# Shaping a nanobody against a DUF1934 protein

Our target is a DUF1934 domain-containing protein from the Bacillaceae. The site we look at is a set of strands rich in hydrophobic and aromatic side chains, together with loops that carry several polar and acidic ones.

The target sequence: MTVETRTSIPVKIHLKTTIDHGEEAETYELTLFGEYYQKEQAAFLKYEELLQEGSIQTVVKVKEQEALILRSGSIKMRLAFDLENEKAGSYEGEYGTLLLTTKTKSLENRKNDSGRLSGKFILKYDLKMQGSIVGTYEMVLEYKEVSE

The starting nanobody: QVQLVESGGGSVQAGGSLRLSCAASGQTFSLFAMGWFRQAPGKEREGVAALLPHLGGKYYADSVKGRFTVSLDNAKNTVYLQMNSLKPEDTALYYCAATGPVYIDPLDPGSYDYWGQGTQVTVSA

Folding the sequences together gives this model.
Amino acid sequence: MTVETRTSIPVKIHLKTTIDHGEEAETYELTLFGEYYQKEQAAFLKYEELLQEGSIQTVVKVKEQEALILRSGSIKMRLAFDLENEKAGSYEGEYGTLLLTTKTKSLENRKNDSGRLSGKFILKYDLKMQGSIVGTYEMVLEYKEVSE
Amino acid sequence: QVQLVESGGGSVQAGGSLRLSCAASGQTFSLFAMGWFRQAPGKEREGVAALLPHLGGKYYADSVKGRFTVSLDNAKNTVYLQMNSLKPEDTALYYCAATGPVYIDPLDPGSYDYWGQGTQVTVSA
């Protein structure tokens, strides 16, 4: 497959999210196909989740000490991450906007493009809603260029 | 418009277990919170357990922590309440509830817009 003007690379994405609620922890896993591209020292991963009615597109933007997760479509959500600072986020719905806050605990980004593209992004953070902790999250996103 | 249908209630001896189900239909992708509430005769409706489908948060009343587990099956738009180590004081009419993205207290029944009809849980000594 040739990527000319957009420079996007089709990838297989394995996403594993562990959520610790204090009393229990849960793990969610997804395997999806999406796109990887790089622009101005940021890596981007884009994928789509199909729902019964509609869909959710997700873009994960990764830089050295920052990240952004944008979800759009049937829901609209923005989470920003910075190792140095808490960041404001938002969850928008039919009735209005909820303010979220992220406190990033760690952010690791490893990429190997000496052959077929592959990589791993690990993000650990606390999520708050109006001052109260919703949970502690670990997101592990692995990607590999689709072969052949 | 969201419609909620509970099932799984029944009678059980103290120490037993039950699993409640709540099937959601309609505009379910806009839901921000879903939860379980209960009302015993002569008492106020109270929060039991709740979750935030898109954020992943979970909340439990102190009286059920360690005994009850709330979970979501996204593929079926179904919320479950696994109730273990049941006690006579857990006897109540259990309701499933849901609401859209307005700020809520997840265990406050006043925060919820959509309600099921309830399913009875009876725990014998």
């Amino acid at each position: 497959m040739t990527v000319e003007t957009r420079t996007s690379i089709p990838v297989k994405i394995h996403l594993k999210t562990t959520i610790d609620h204090g009393e229990e922890a849960e793990t969610y896993e997804l395997t999806l196909f999406g796109e990887y591209y790089q622009k101005e020292q940021a890596a981007f991963l884009k994928y789509e989740e199909l729902l019964q009615e509609g869909s959710i597109q997700t873009v994960v933007k990764v830089k050295e000490q920052e990240a952004l997760i944008l979800r759009s479509g049937s829901i609209k959500m923005r989470l920003a991450f910075d190792l140095e600072n808490e960041k404001a986020g938002s969850y928008e719905g039919e009735y209005g906007t909820l303010l979220l806050t992220t406190k990033t605990k760690s952010l690791e980004n490893r990429k190997n493009d000496s052959g077929r593209l592959s990589g791993k992004f690990i993000l650990k953070y606390d999520l708050k809603m109006q001052g109260s902790i919703v949970g502690t999250y670990e997101m592990v996103l692995e990607y590999k260029e689709v072969s052949e | 418009q969201v419609q909620l249908v509970e099932s799984g209630g029944g009678s059980v001896q103290a120490g037993g277990s039950l699993r409640l189900s709540c099937a959601a239909s309609g505009q379910t992708f806009s839901l921000f919170a879903m939860g379980w509430f209960r009302q015993a005769p002569g008492k106020e409706r109270e929060g039991v357990a709740a979750l935030l489908p898109h954020l992943g948060g979970k909340y439990y009343a102190d009286s059920v922590k360690g005994r009850f587990t709330v979970s979501l099956d996204n593929a079926k738009n179904t919320v479950y309440l696994q109730m273990n180590s049941l006690k006579p004081e857990d006897t109540a009419l259990y309701y499933c509830a849901a609401t859209g993205p307005v700020y809520i207290d997840p265990l406050d029944p006043g925060s919820y817009d959509y309600w099921g009809q309830g399913t009875q849980v009876t725990v014998s000594a």

Nothing here is measured at the bench: every structure and every outcome is a computed prediction. Numbering runs sequentially along each chain, and CDR1, CDR2 and CDR3 are the nanobody's binding loops. Every swap is in the nanobody, and we compare each variant with the parent sequence, meaning the best design so far. We begin with a nanobody that cannot be placed reliably on the target.

## 1. Gly26→Lys/His54→Lys/Lys58→Thr

Here Gly26→Lys/His54→Lys/Lys58→Thr lowers predicted binding. These swaps, the first in CDR1 and the others in CDR2, add net positive charge. Neither design settles into a definite position, so contacts offer no explanation, and we keep the starting sequence.

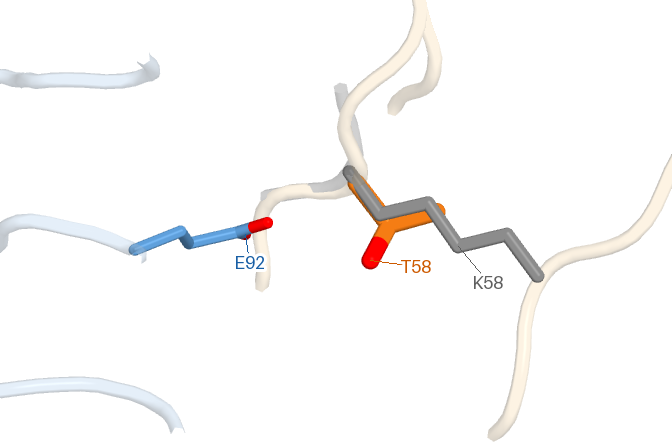
Lys58→Thr near target Glu92, with the old binder laid onto the new pose, the old side chain gray, the new one orange and the target blue. These views use one predicted model apiece and draw its polar contacts as dashes; the discussion ignores those that don't recur across predictions.

## 2. Tyr103→Asp

On this prediction, Tyr103→Asp would make binding weaker. An aromatic ring in CDR3 becomes a short acid, but with the placement still uncertain we cannot say what either would touch.

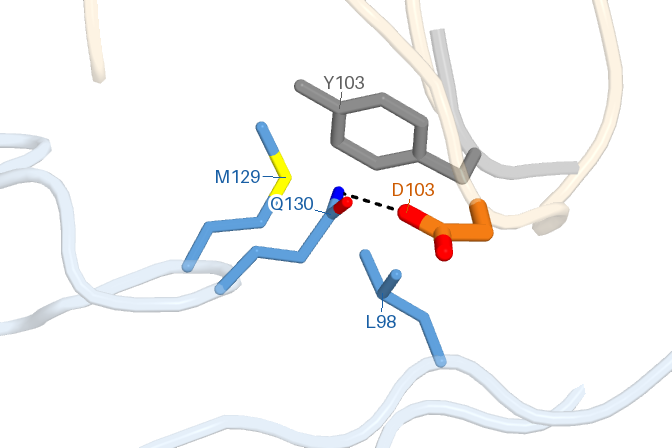
Tyr103→Asp with target Leu98, Met129 and Gln130.

## 3. Gly26→Ala/Ser30→Asn

Incorporating Gly26→Ala/Ser30→Asn is expected to reduce affinity. Both CDR1 residues grow a little, and again there is no dependable interface to interpret. The parent sequence stays.

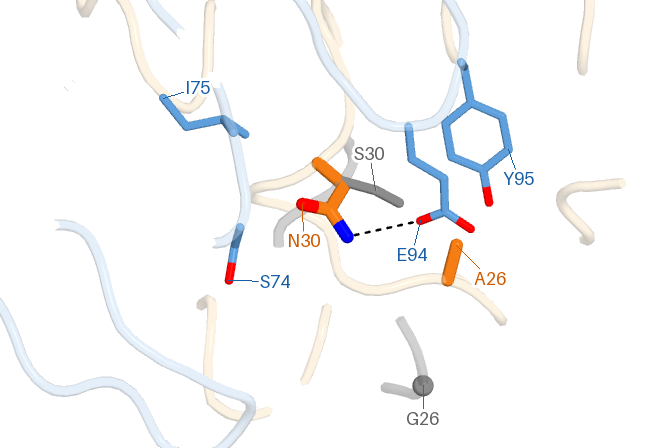
Gly26→Ala/Ser30→Asn with target Ser74, Ile75, Glu94 and Tyr95.

## 4. Gly57→Leu

Here Gly57→Leu raises predicted binding. The nanobody now has a defined position, with this CDR2 leucine resting against the target's His21 and Val134. Glycine has no side chain to offer, so the added hydrophobic surface plausibly gives the loop a foothold. We carry Leu57 forward.

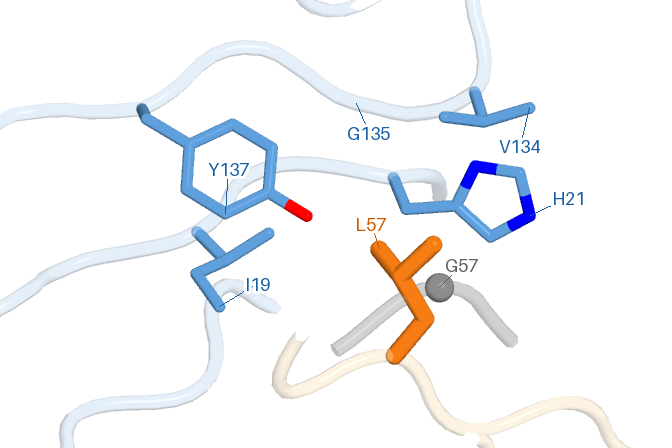
Gly57→Leu with target Ile19, His21, Val134 and Tyr137.

## 5. Leu55→Phe/Val102→Ala

On this prediction, Leu55→Phe/Val102→Ala would make binding stronger. In CDR2, Leu55 touches the target's Leu127 and Met129, and its backbone hydrogen-bonds to Tyr137. Phenylalanine keeps all that and also reaches target Met77, Tyr91 and Leu100. Position 102, in CDR3, has no lasting contact before or after.

Elsewhere, nanobody Leu52 meets target Met129, while nanobody Pro101 leans on target Tyr95 and nanobody Tyr114 hydrogen-bonds to it. The larger ring may fill a hydrophobic pocket more fully, though we cannot separate the two swaps. Both join the parent sequence.

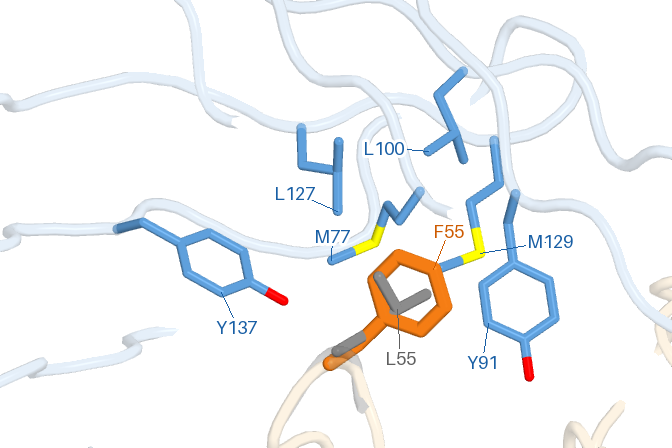
Leu55→Phe with target Met77, Tyr91, Leu100, Leu127, Met129 and Tyr137.

## 6. Phe29→Ile

Incorporating Phe29→Ile is predicted to reduce affinity sharply. Phe29, in CDR1, lies against the target's Ser74; with isoleucine, the whole placement becomes uncertain. That contact hardly explains so large a loss, although a side chain branching close to the backbone might disturb the loop.

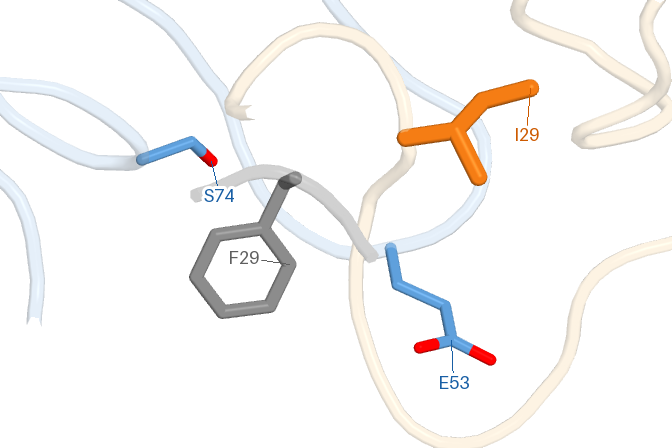
Phe29→Ile laid onto the parent's pose, with target Glu53 and Ser74.

## 7. Phe32→Tyr

Here Phe32→Tyr greatly lowers modelled binding. This CDR1 ring sits against the target's Tyr91, Leu98 and Met129, and tyrosine loses the contact with Met129. Perhaps, in this parent sequence, the ring sits where a polar hydroxyl is hard to accommodate. We keep phenylalanine.

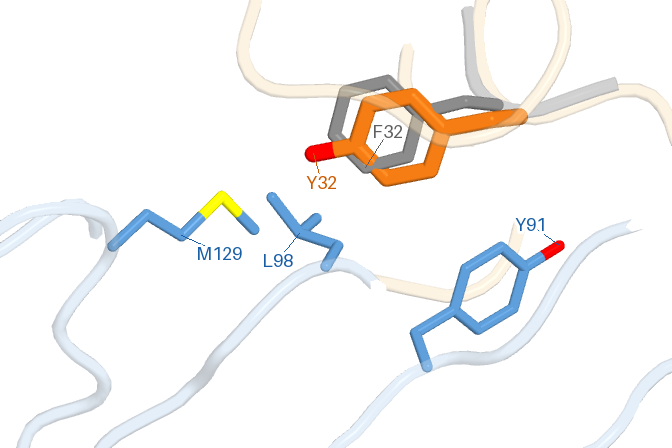
Phe32→Tyr with target Tyr91, Leu98 and Met129.

## 8. Gln27→Arg/Phe29→Gln/Phe55→Ile

On this prediction, Gln27→Arg/Phe29→Gln/Phe55→Ile would make binding much weaker. In the parent sequence, CDR1's Gln27 grazes target Glu94, Phe29 meets target Ser74, and Phe55 fills its pocket. The variant has no reliable placement. Removing both rings is a plausible cause, but no single swap can take the blame.

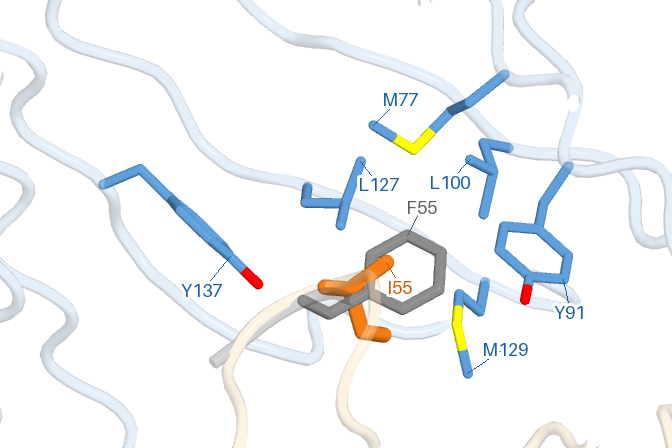
Phe55→Ile with target Met77, Tyr91, Leu100, Leu127, Met129 and Tyr137.

## 9. Gln27→Asn/Phe55→Ser

Incorporating Gln27→Asn/Phe55→Ser is expected to reduce affinity severely. The defined interface disappears even with Phe29 intact. Serine is small and polar, a poor match for a pocket lined with leucine and methionine, though the swap at 27 may contribute too.

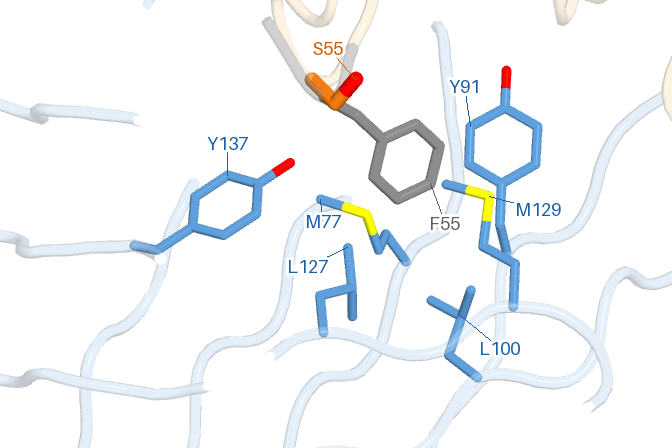
Phe55→Ser laid onto the parent's pose, with target Met77, Tyr91, Leu100, Leu127 and Met129.

## 10. Phe29→Ala/Gly100→Ala/Ile104→Gln

Here Phe29→Ala/Gly100→Ala/Ile104→Gln raises predicted binding. Where Phe29 presses on target Ser74, alanine only brushes it, along with target Leu51, Glu53 and Ile75. In CDR3, position 100 trades a glancing touch on target Tyr95 for firmer contact with Glu94, while 104 stays unengaged.

Nanobody Ala102 now reaches target Leu98, but Phe32 leaves target Met129, and Tyr114 loses its bond to target Tyr95. The loops seem to resettle, and the credit belongs to the set. We carry all three swaps forward.

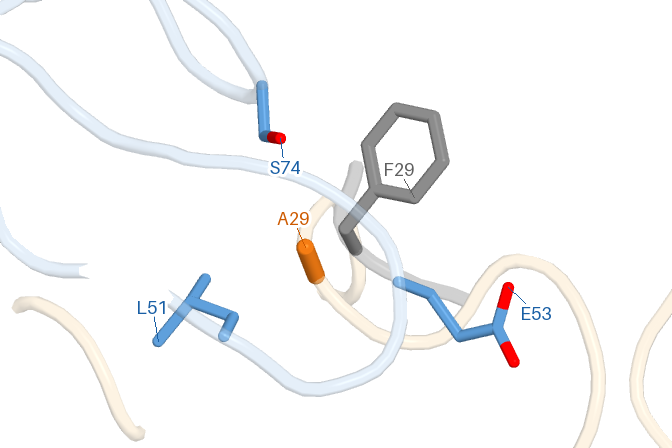
Phe29→Ala with target Leu51, Glu53 and Ser74.

## 11. Gly26→Ser

On this prediction, Gly26→Ser would make binding weaker. Either residue just skims the target's Glu53, so the differences lie elsewhere. Nanobody Lys58 loses its salt bridge to target Glu26, framework Asn77 loses its packing against target Gln52, and Ala100 shifts from target Glu94 to Tyr95. These indirect changes may explain the cost, and glycine stays.

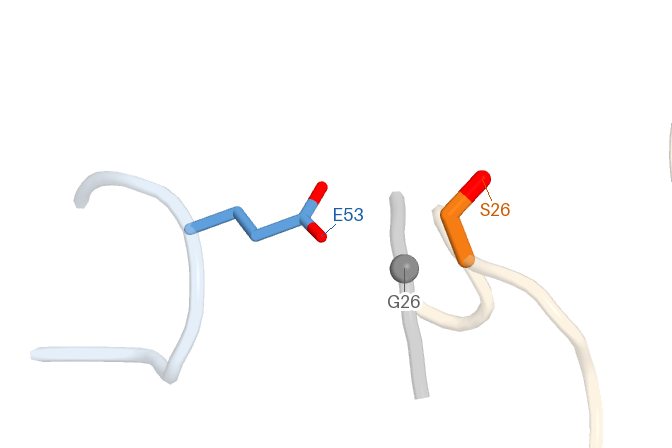
Gly26→Ser with target Glu53.

## 12. Pro101→Arg

Incorporating Pro101→Arg is predicted to boost affinity. Both residues lie against the target's Tyr95, but the CDR3 neighbour Ala100 gains a backbone-to-backbone hydrogen bond with target Glu94. Removing proline's rigid ring may let the loop align for that bond. Nanobody Asp113 also comes close to Glu94, a potentially repulsive pairing of acids. Arg101 enters the parent sequence.

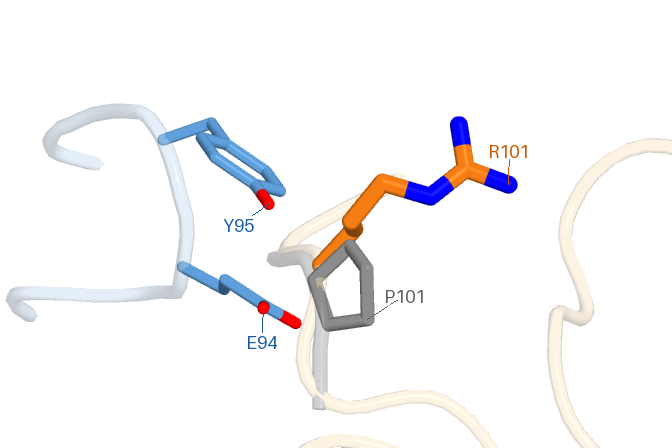
Pro101→Arg with target Glu94 and Tyr95.

## 13. Ala102→Val

Here Ala102→Val keeps predicted binding about steady. Valine retains alanine's contact with target Leu98 and extends to Tyr91. Touching more of the target does not necessarily help, and we stay with alanine.

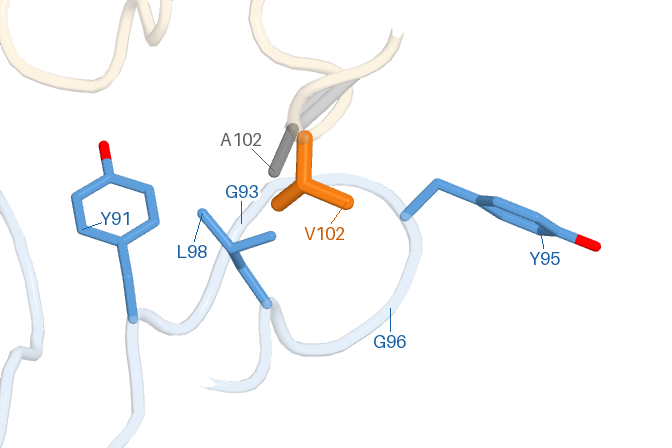
Ala102→Val with target Tyr91, Tyr95 and Leu98.

## 14. Phe32→Tyr

On this prediction, Phe32→Tyr would make binding little different. Both rings rest on the target's Tyr91 and Leu98. Recall variant 7: this time there is no Met129 contact to lose, which may be why the same hydroxyl is tolerated. The parent sequence keeps Phe32.

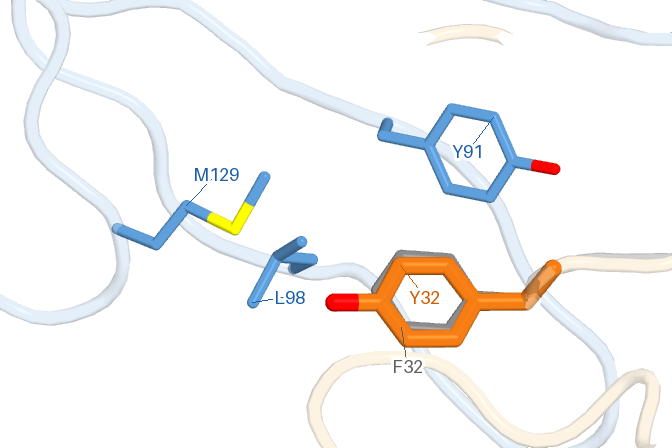
Phe32→Tyr with target Tyr91, Leu98 and Met129.

## 15. Phe32→Tyr/Ala102→Val/Tyr103→Asn

Incorporating Phe32→Tyr/Ala102→Val/Tyr103→Asn is not expected to alter affinity appreciably. Tyr32 and Val102 both meet target Tyr91 and Leu98, as they do separately, and nanobody Phe55 now touches that leucine too. Neither residue at 103 holds on to the target. We adopt none of these swaps.

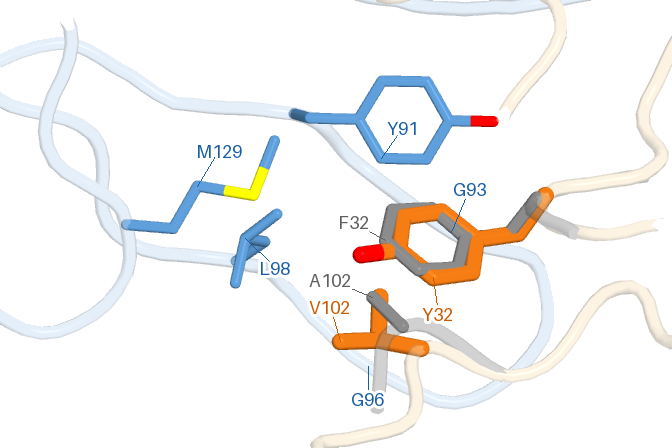
Phe32→Tyr/Ala102→Val with target Tyr91, Leu98 and Met129.

## 16. Gly26→Glu/Ala102→Val

Here Gly26→Glu/Ala102→Val keeps modelled binding roughly level. Position 26 loses its faint touch on target Glu53, while Val102 adds target Tyr91 and Gly96 to Leu98. Nanobody Gln27 settles against Glu53 and hydrogen-bonds to its backbone, and the backbone of Ala29 bonds to target Ser74.

Meanwhile, target Glu94 loses both its bond to Ala100 and its closeness to Asp113. Gains and losses may cancel, and the parent sequence stands.

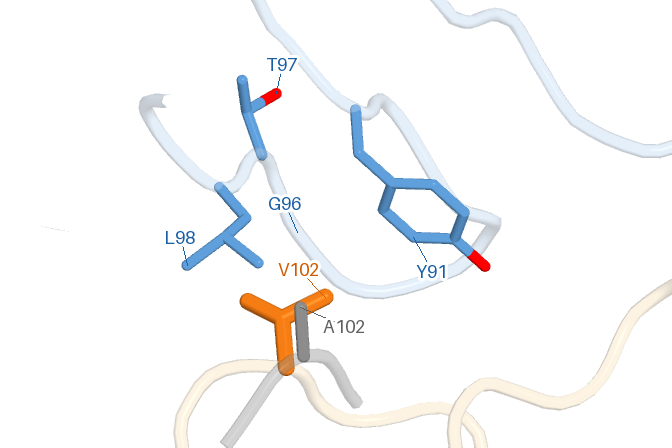
Ala102→Val with target Tyr91, Gly96, Thr97 and Leu98.

## 17. Asp105→Val

On this prediction, Asp105→Val would leave binding essentially unchanged. Neither side chain at this CDR3 position stays in contact with the target, probably why removing the charge matters little. We keep aspartate.

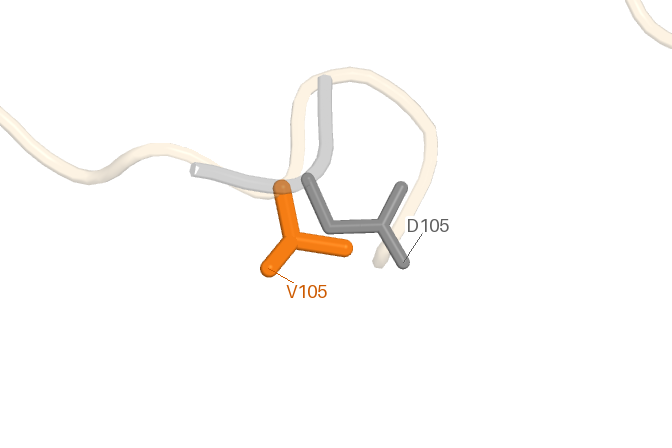
Asp105→Val, with no target residue near enough to draw.

## 18. Phe32→Val

Incorporating Phe32→Val is predicted to reduce affinity. Valine still reaches target Tyr91, but both it and nanobody Ala102 lose target Leu98. Phe55 picks up that leucine and Asp113 parts from target Glu94, apparently without compensating. Valine seems too short to span what an aromatic ring covers.

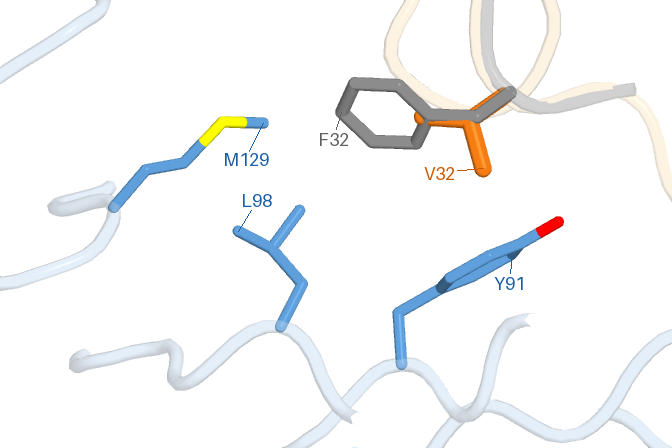
Phe32→Val with target Tyr91, Leu98 and Met129.

## What this target wants

The best design is variant 12, carrying Phe29→Ala/Leu55→Phe/Gly57→Leu/Gly100→Ala/Pro101→Arg/Val102→Ala/Ile104→Gln. Its predicted binding is far better than the starting nanobody's, and its interface is modelled with confidence.

Its sequence: QVQLVESGGGSVQAGGSLRLSCAASGQTASLFAMGWFRQAPGKEREGVAALLPHFGLKYYADSVKGRFTVSLDNAKNTVYLQMNSLKPEDTALYYCAATARAYQDPLDPGSYDYWGQGTQVTVSA

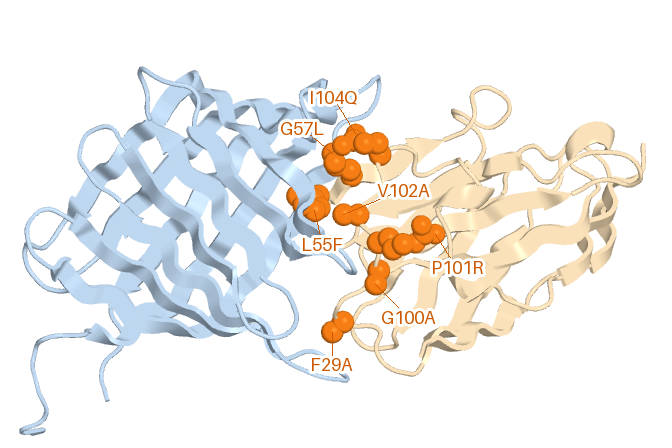
The final complex, with the target pale blue, the nanobody pale orange and side chains that differ from the start as orange spheres.

The predictions favor a hydrophobic anchor in CDR2. Phe55 fills the target pocket of Met77, Tyr91, Leu100, Leu127 and Met129, flanked by Leu52 and His54, while Leu57 covers target His21 and Val134. Polar links surround this core: the backbones of nanobody residues 55, 56 and 58 bond to target Tyr137, Tyr28 and His21 respectively, Lys58 pairs with target Glu26, and Asn77 bonds to target Gln52.

They also favor an aromatic ring at nanobody position 32, spanning target Tyr91 and Leu98, and a CDR3 that follows target Glu94 and Tyr95, with arginine preferred to proline at 101. Alanine suffices at 29, 100 and 102, though each arrives alongside other swaps.

The predictions argue against valine at 32, isoleucine at 29, serine at 26, and combinations that strip the ring from 55. They show no reward for valine at 102 or 105. And they treat tyrosine at 32 as dependent on its surroundings, so judge each swap in the sequence that will carry it.